The target was the molybdopterin synthase sulfur carrier subunit: MNVRYFAAARAAAGVDEERFELPAGSTVESLLAAVLDVERPGPPAGTPPLDRILARSSFLLNEVAVRDRTTVLAAGDVVDVLPPFAGG

The starting binder was an antibody Fv: VH: QVQLVQSGAEVKKPGASVKVSCKASGYSFSFYLMNWMRQAPGQGLEWMGWIDPANGVTKYADKFQGRVTFTLDTSISTAYMELSRLRSDDTAVYYCARGHYVSYRLKYWGQGTLVTVSS VL: DVVMTQSPLSLPVTLGQPASISCRSSQSLVNSNGKTLLHWYLQKPGQSPQLLIYKVSNRASGVPDRFSGSGSGTDFTLKISRVEAEDVGVYYCMQGTHLPPTFGQGTKLEIK

Numbering is sequential along each chain. Binder residues are marked heavy or light, and unmarked residues belong to the target. All structures and effects on binding described here were computed, and none was measured in a laboratory.

The site was largely helical. In CDR-H1, heavy F31 lay against L36, D51, L54 and A55, while heavy S28 and heavy Y32 met D51. In CDR-H3, heavy V102 covered A33 and A34, and heavy S103 hydrogen-bonded to D37. Heavy R105, heavy K107 and light K55 formed salt bridges around the acidic pair D37 and E39. Each step was compared with the baseline, the best design up to that point.

Heavy V102D was predicted to impair binding severely. The valine had rested against A33, A34 and D37, whereas the variant could not be placed reliably. A carboxylate presumably suited neither the alanine methyl groups nor the like charge of D37.

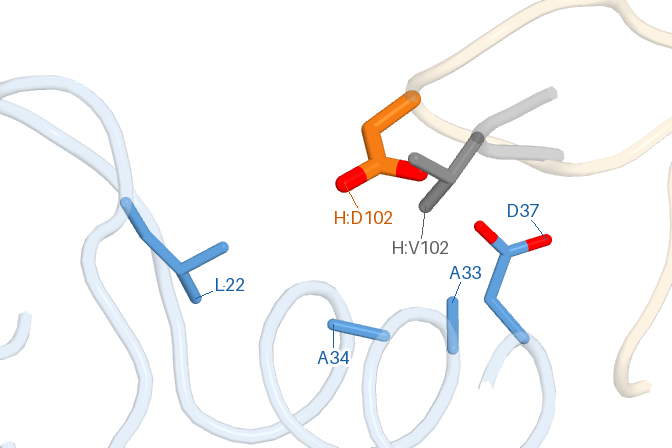
Heavy V102D beside A33, A34 and D37, with the old side chain gray, the new one orange and target residues blue. Throughout, dashed lines are the polar contacts of just the one model drawn; the description keeps to bonds found in a majority of the models.

Heavy S28E/H100Y was evaluated next, and the prediction was strongly unfavorable. The serine had hydrogen-bonded to D51, and the histidine had grazed L36 and D37. No dependable complex emerged to show which substitution was responsible.

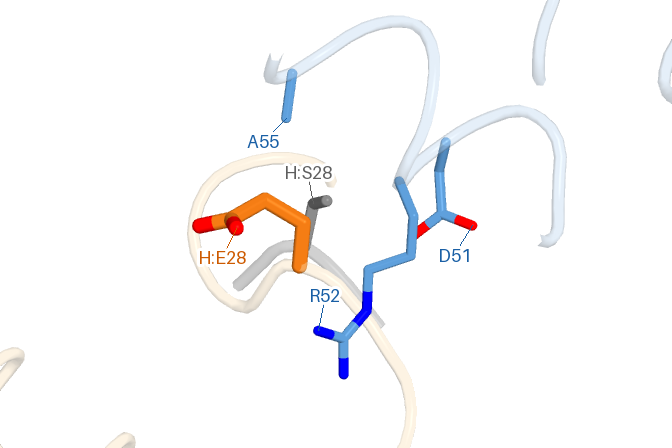
Heavy S28E, overlaid on the earlier pose, near D51, R52 and A55.

When heavy V102K/K107N was examined, modelled binding was greatly diminished, and the pose became uncertain. The pair put a charge in the valine's nonpolar seat and removed the lysine that bridged to E39, either of which could have been costly.

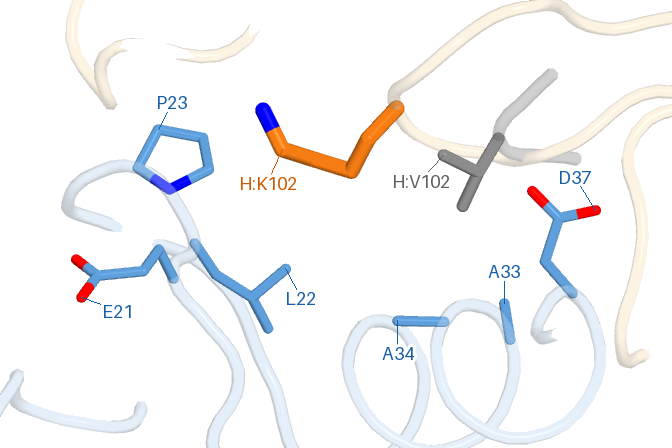
Heavy V102K among L22, A33, A34 and D37.

Heavy S28E/Y32W was predicted to improve binding and became the baseline. The glutamate kept the backbone hydrogen bond to D51 and extended the packing to R52 and A55. Where the tyrosine had only leaned on D51, the tryptophan also hydrogen-bonded to it and reached L36. Both may have contributed, and tolerance of the glutamate here cast suspicion on the earlier heavy H100Y.

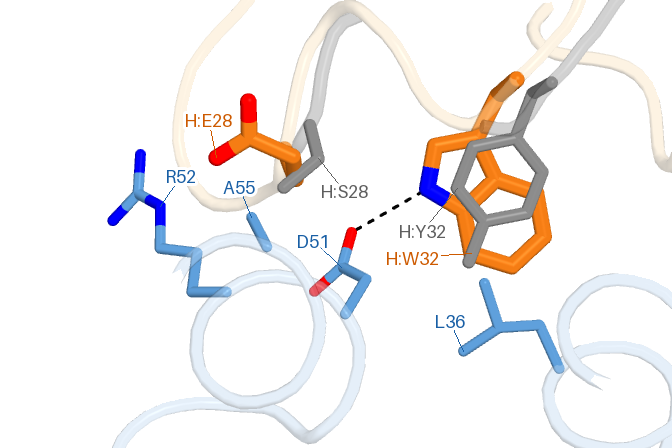
Heavy S28E/Y32W with L36, D51, R52 and A55.

For heavy A54R, the computed verdict was unfavorable. This CDR-H2 alanine had made no persistent contact, and the arginine gained a salt bridge with E29, so the contacts did not explain the decline.

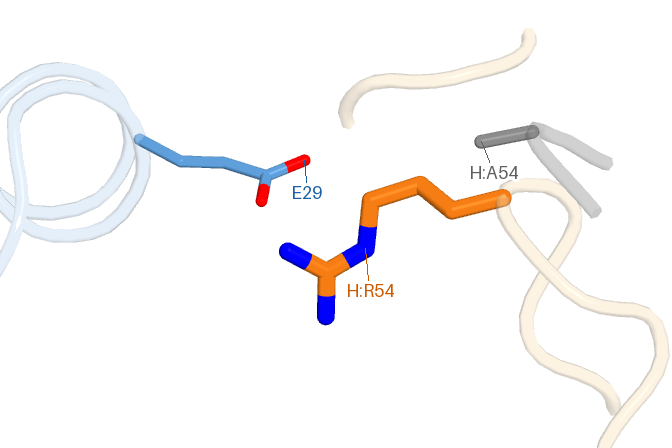
Heavy A54R beside E29.

The next step examined heavy Y101K, which enhanced predicted binding and was carried forward. The CDR-H3 tyrosine had packed against A33, which the lysine merely brushed. A positive charge may have suited the acidic surroundings, although no new salt bridge supported that reading.

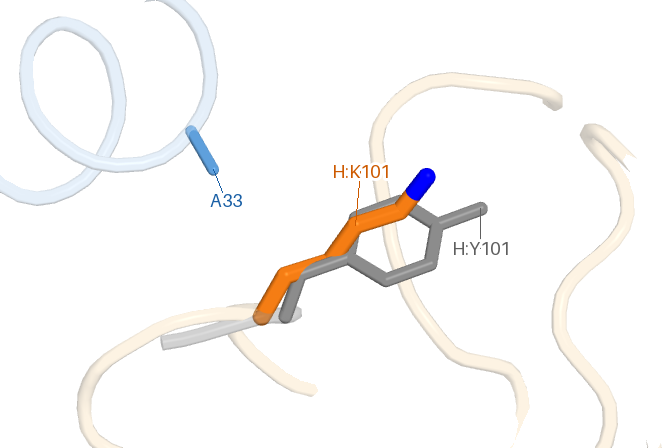
Heavy Y101K beside A33.

Heavy Y27S/W32S was expected to weaken binding sharply, and gave no trustworthy pose. Heavy Y27 had bonded to R52 through its backbone, and its ring may have braced the loop. Serine was also probably too short to replace the tryptophan against L36 and D51.

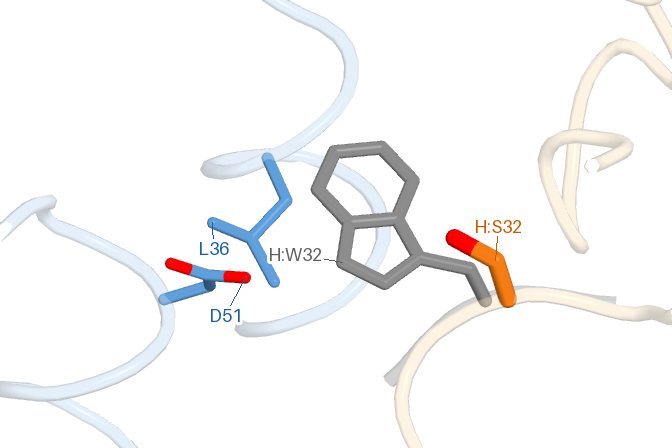
Heavy W32S with L36 and D51.

Heavy Y27R/R105Y was assessed, and the prediction was very unfavorable, with no settled arrangement of the complex. The pair removed the salt bridges from heavy R105 to D37 and E39 and introduced a positive charge near R52, plausibly spoiling the charge match in both places.

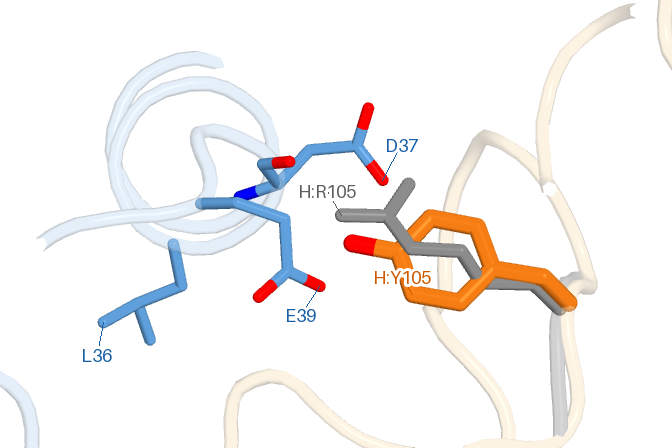
Heavy R105Y, overlaid on the earlier pose, near L36, D37 and E39.

With heavy W32H/light N33W, modelled binding fell steeply and the Fv could not be positioned with confidence. Histidine offered L36 and D51 less surface than tryptophan, while the new bulk in CDR-L1 may have crowded P23, where the asparagine had rested.

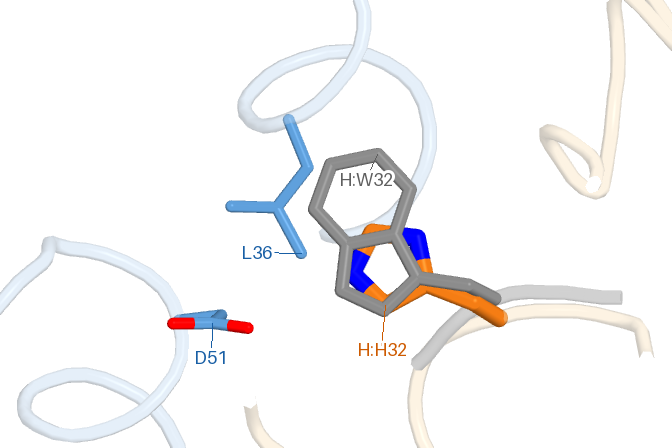
Heavy W32H with L36 and D51.

Heavy W32Y/H100G made little difference to predicted binding, and the baseline stood. The tyrosine only skimmed L36 and D51, the glycine gave up the histidine's packing against D37, and heavy Y27 lost its backbone bond to R52. Why these losses cost so little was unclear.

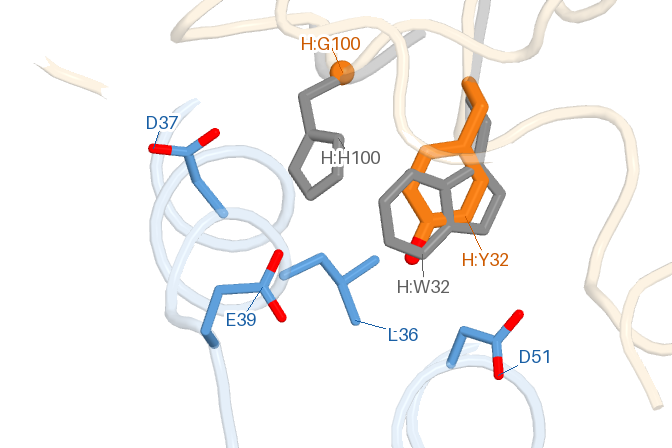
Heavy W32Y/H100G with L36, D37, E39 and D51.

On heavy G26E/F31Q, the computed call was strongly unfavorable, and no reliable pose resulted. The glycine had scarcely reached R52, but the phenylalanine had nestled among L32, L36, D51, L54 and A55. A polar amide in this mostly hydrophobic patch seemed the likelier cause, though it was not tested alone.

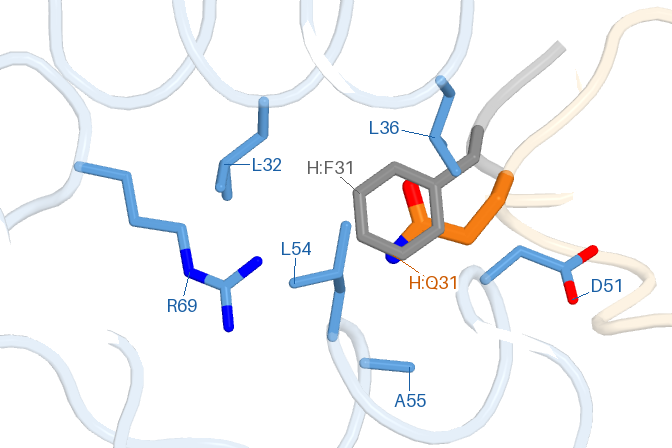
Heavy F31Q among L32, L36, D51, L54 and A55.

Heavy W32Y/light N33Q was then examined; it enhanced modelled binding and became the baseline. The tyrosine kept the packing against D51 but lost the hydrogen bond and the L36 contact, and the glutamine lay against P23 as the asparagine had. These contacts did not account for the gain.

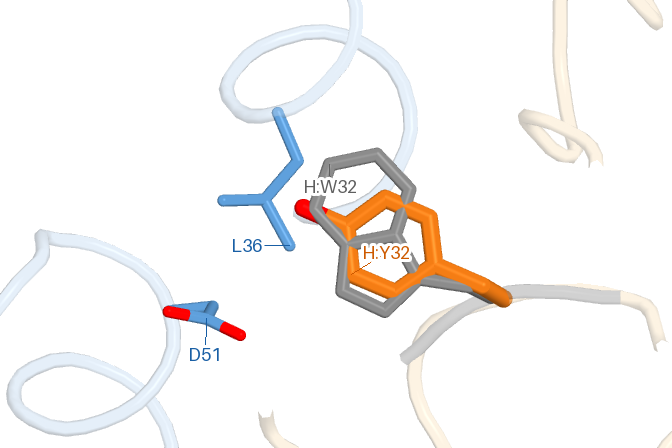
Heavy W32Y with L36 and D51.

Heavy E28Y/V102N was predicted to impair binding greatly. In the baseline, the glutamate had touched R52 and formed a salt bridge with R56, and the tyrosine did neither. The asparagine lost the valine's contact with A33, and heavy F31 parted from L32. Both charge pairing and nonpolar packing appeared to suffer.

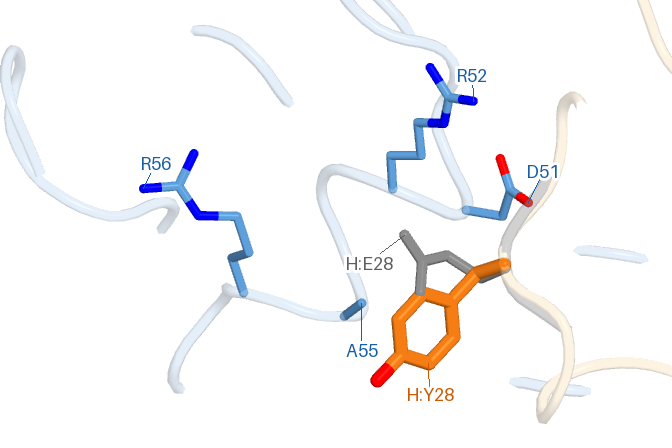
Heavy E28Y with D51, R52, A55 and R56.

Evaluation of heavy Y32Q/H100R returned a very unfavorable prediction and an uncertain pose. The tyrosine ring had lain against D51, and the histidine had hydrogen-bonded to the backbone of L36. Flexible replacements may have reproduced neither fit, despite the arginine's apparently suitable charge.

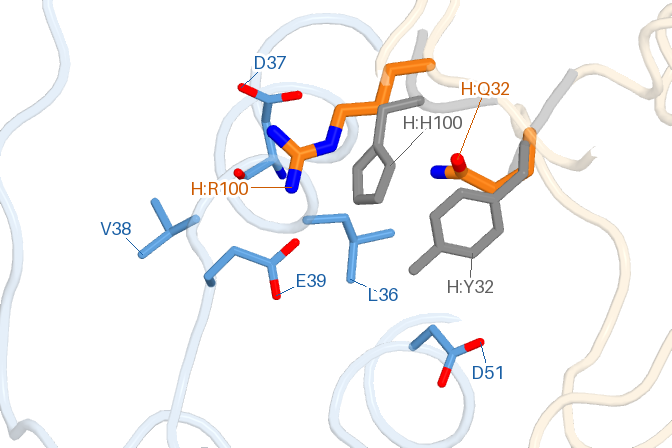
Heavy Y32Q/H100R, overlaid on the earlier pose, near L36, D37, E39 and D51.

When heavy F31Y/R105Y was examined, predicted binding was diminished. Heavy Y31 lost L32 but gained hydrogen bonds to R69 and the backbones of L54 and A55. Heavy Y105 hydrogen-bonded to E39 and the D37 backbone but could form no salt bridges, a loss that may have outweighed the new bonds.

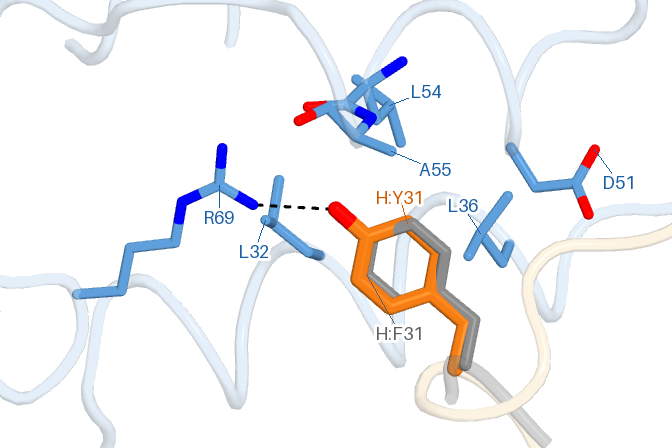
Heavy F31Y among L32, L36, L54, A55 and R69.

Heavy S103L was expected to damage binding severely, and yielded no credible complex. The serine had held D37 through both backbone and side chain. Leucine lacked the hydroxyl and was probably too bulky for so close an approach to the carboxylate.

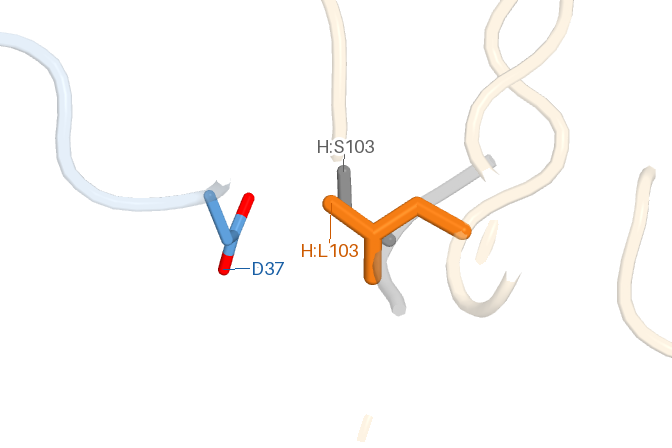
Heavy S103L beside D37.

For heavy E28N/K101I, the computed judgment was strongly unfavorable, with the pose left unresolved. Asparagine could not preserve the salt bridge to R56. The lysine had hardly met A33, so any cost of the isoleucine may have come through charge or loop shape.

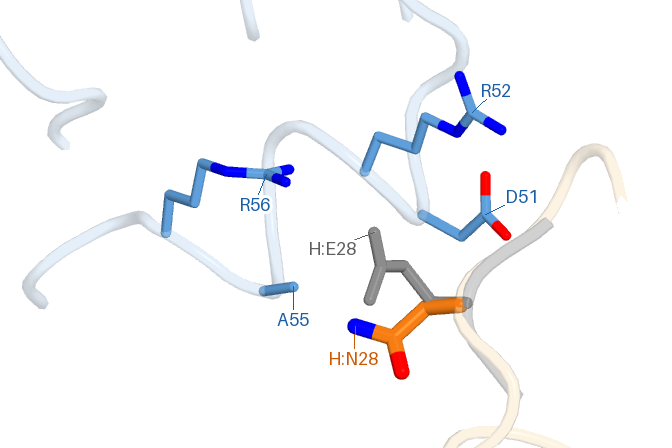
Heavy E28N, overlaid on the earlier pose, near D51, R52, A55 and R56.

Heavy F31Y/Y32F was examined and left modelled binding essentially unaffected, so the baseline was retained. Heavy Y31 exchanged contact with L32 for hydrogen bonds to R69 and the A55 backbone. Heavy F32 still lay against D51, suggesting that the ring mattered more there than the hydroxyl.

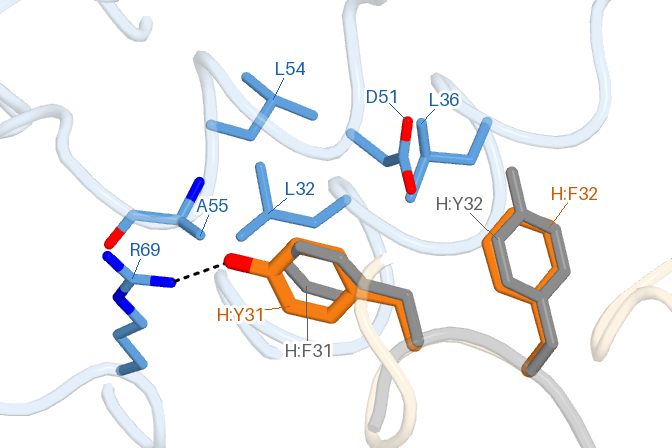
Heavy F31Y/Y32F among L32, L36, D51, A55 and R69.

The best design, predicted to bind far better than the start and with a confidently modelled interface, carried heavy S28E/Y101K and light N33Q: VH: QVQLVQSGAEVKKPGASVKVSCKASGYEFSFYLMNWMRQAPGQGLEWMGWIDPANGVTKYADKFQGRVTFTLDTSISTAYMELSRLRSDDTAVYYCARGHKVSYRLKYWGQGTLVTVSS VL: DVVMTQSPLSLPVTLGQPASISCRSSQSLVNSQGKTLLHWYLQKPGQSPQLLIYKVSNRASGVPDRFSGSGSGTDFTLKISRVEAEDVGVYYCMQGTHLPPTFGQGTKLEIK

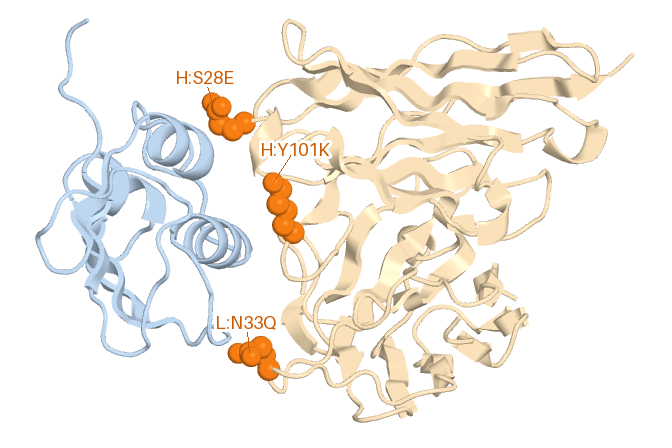
The final complex, with the target pale blue, the binder pale orange and side chains differing from the start as orange spheres.

Overall, the predictions favored nonpolar packing flanked by matched charges. They preferred an aromatic ring at heavy 31 for the leucine-rich patch, tyrosine, phenylalanine or tryptophan at heavy 32 against D51, and a compact hydrophobic residue at heavy 102 over A33 and A34. Heavy E28 complemented R56, while D37 and E39 were served by the small hydroxyl side chain of heavy S103 and the positive charges of heavy R105, heavy K107 and light K55. Lysine was preferred to tyrosine at heavy 101, and light Q33 against P23 accompanied a gain without being isolated.

The predictions disfavored aspartate at heavy 102, leucine at heavy 103 and arginine at heavy 54. Less certainly, because the substitutions came in pairs, they also argued against other polar residues at heavy 102, glutamine at heavy 31, smaller polar residues at heavy 32, larger residues at heavy 100, and removal of the established salt bridges.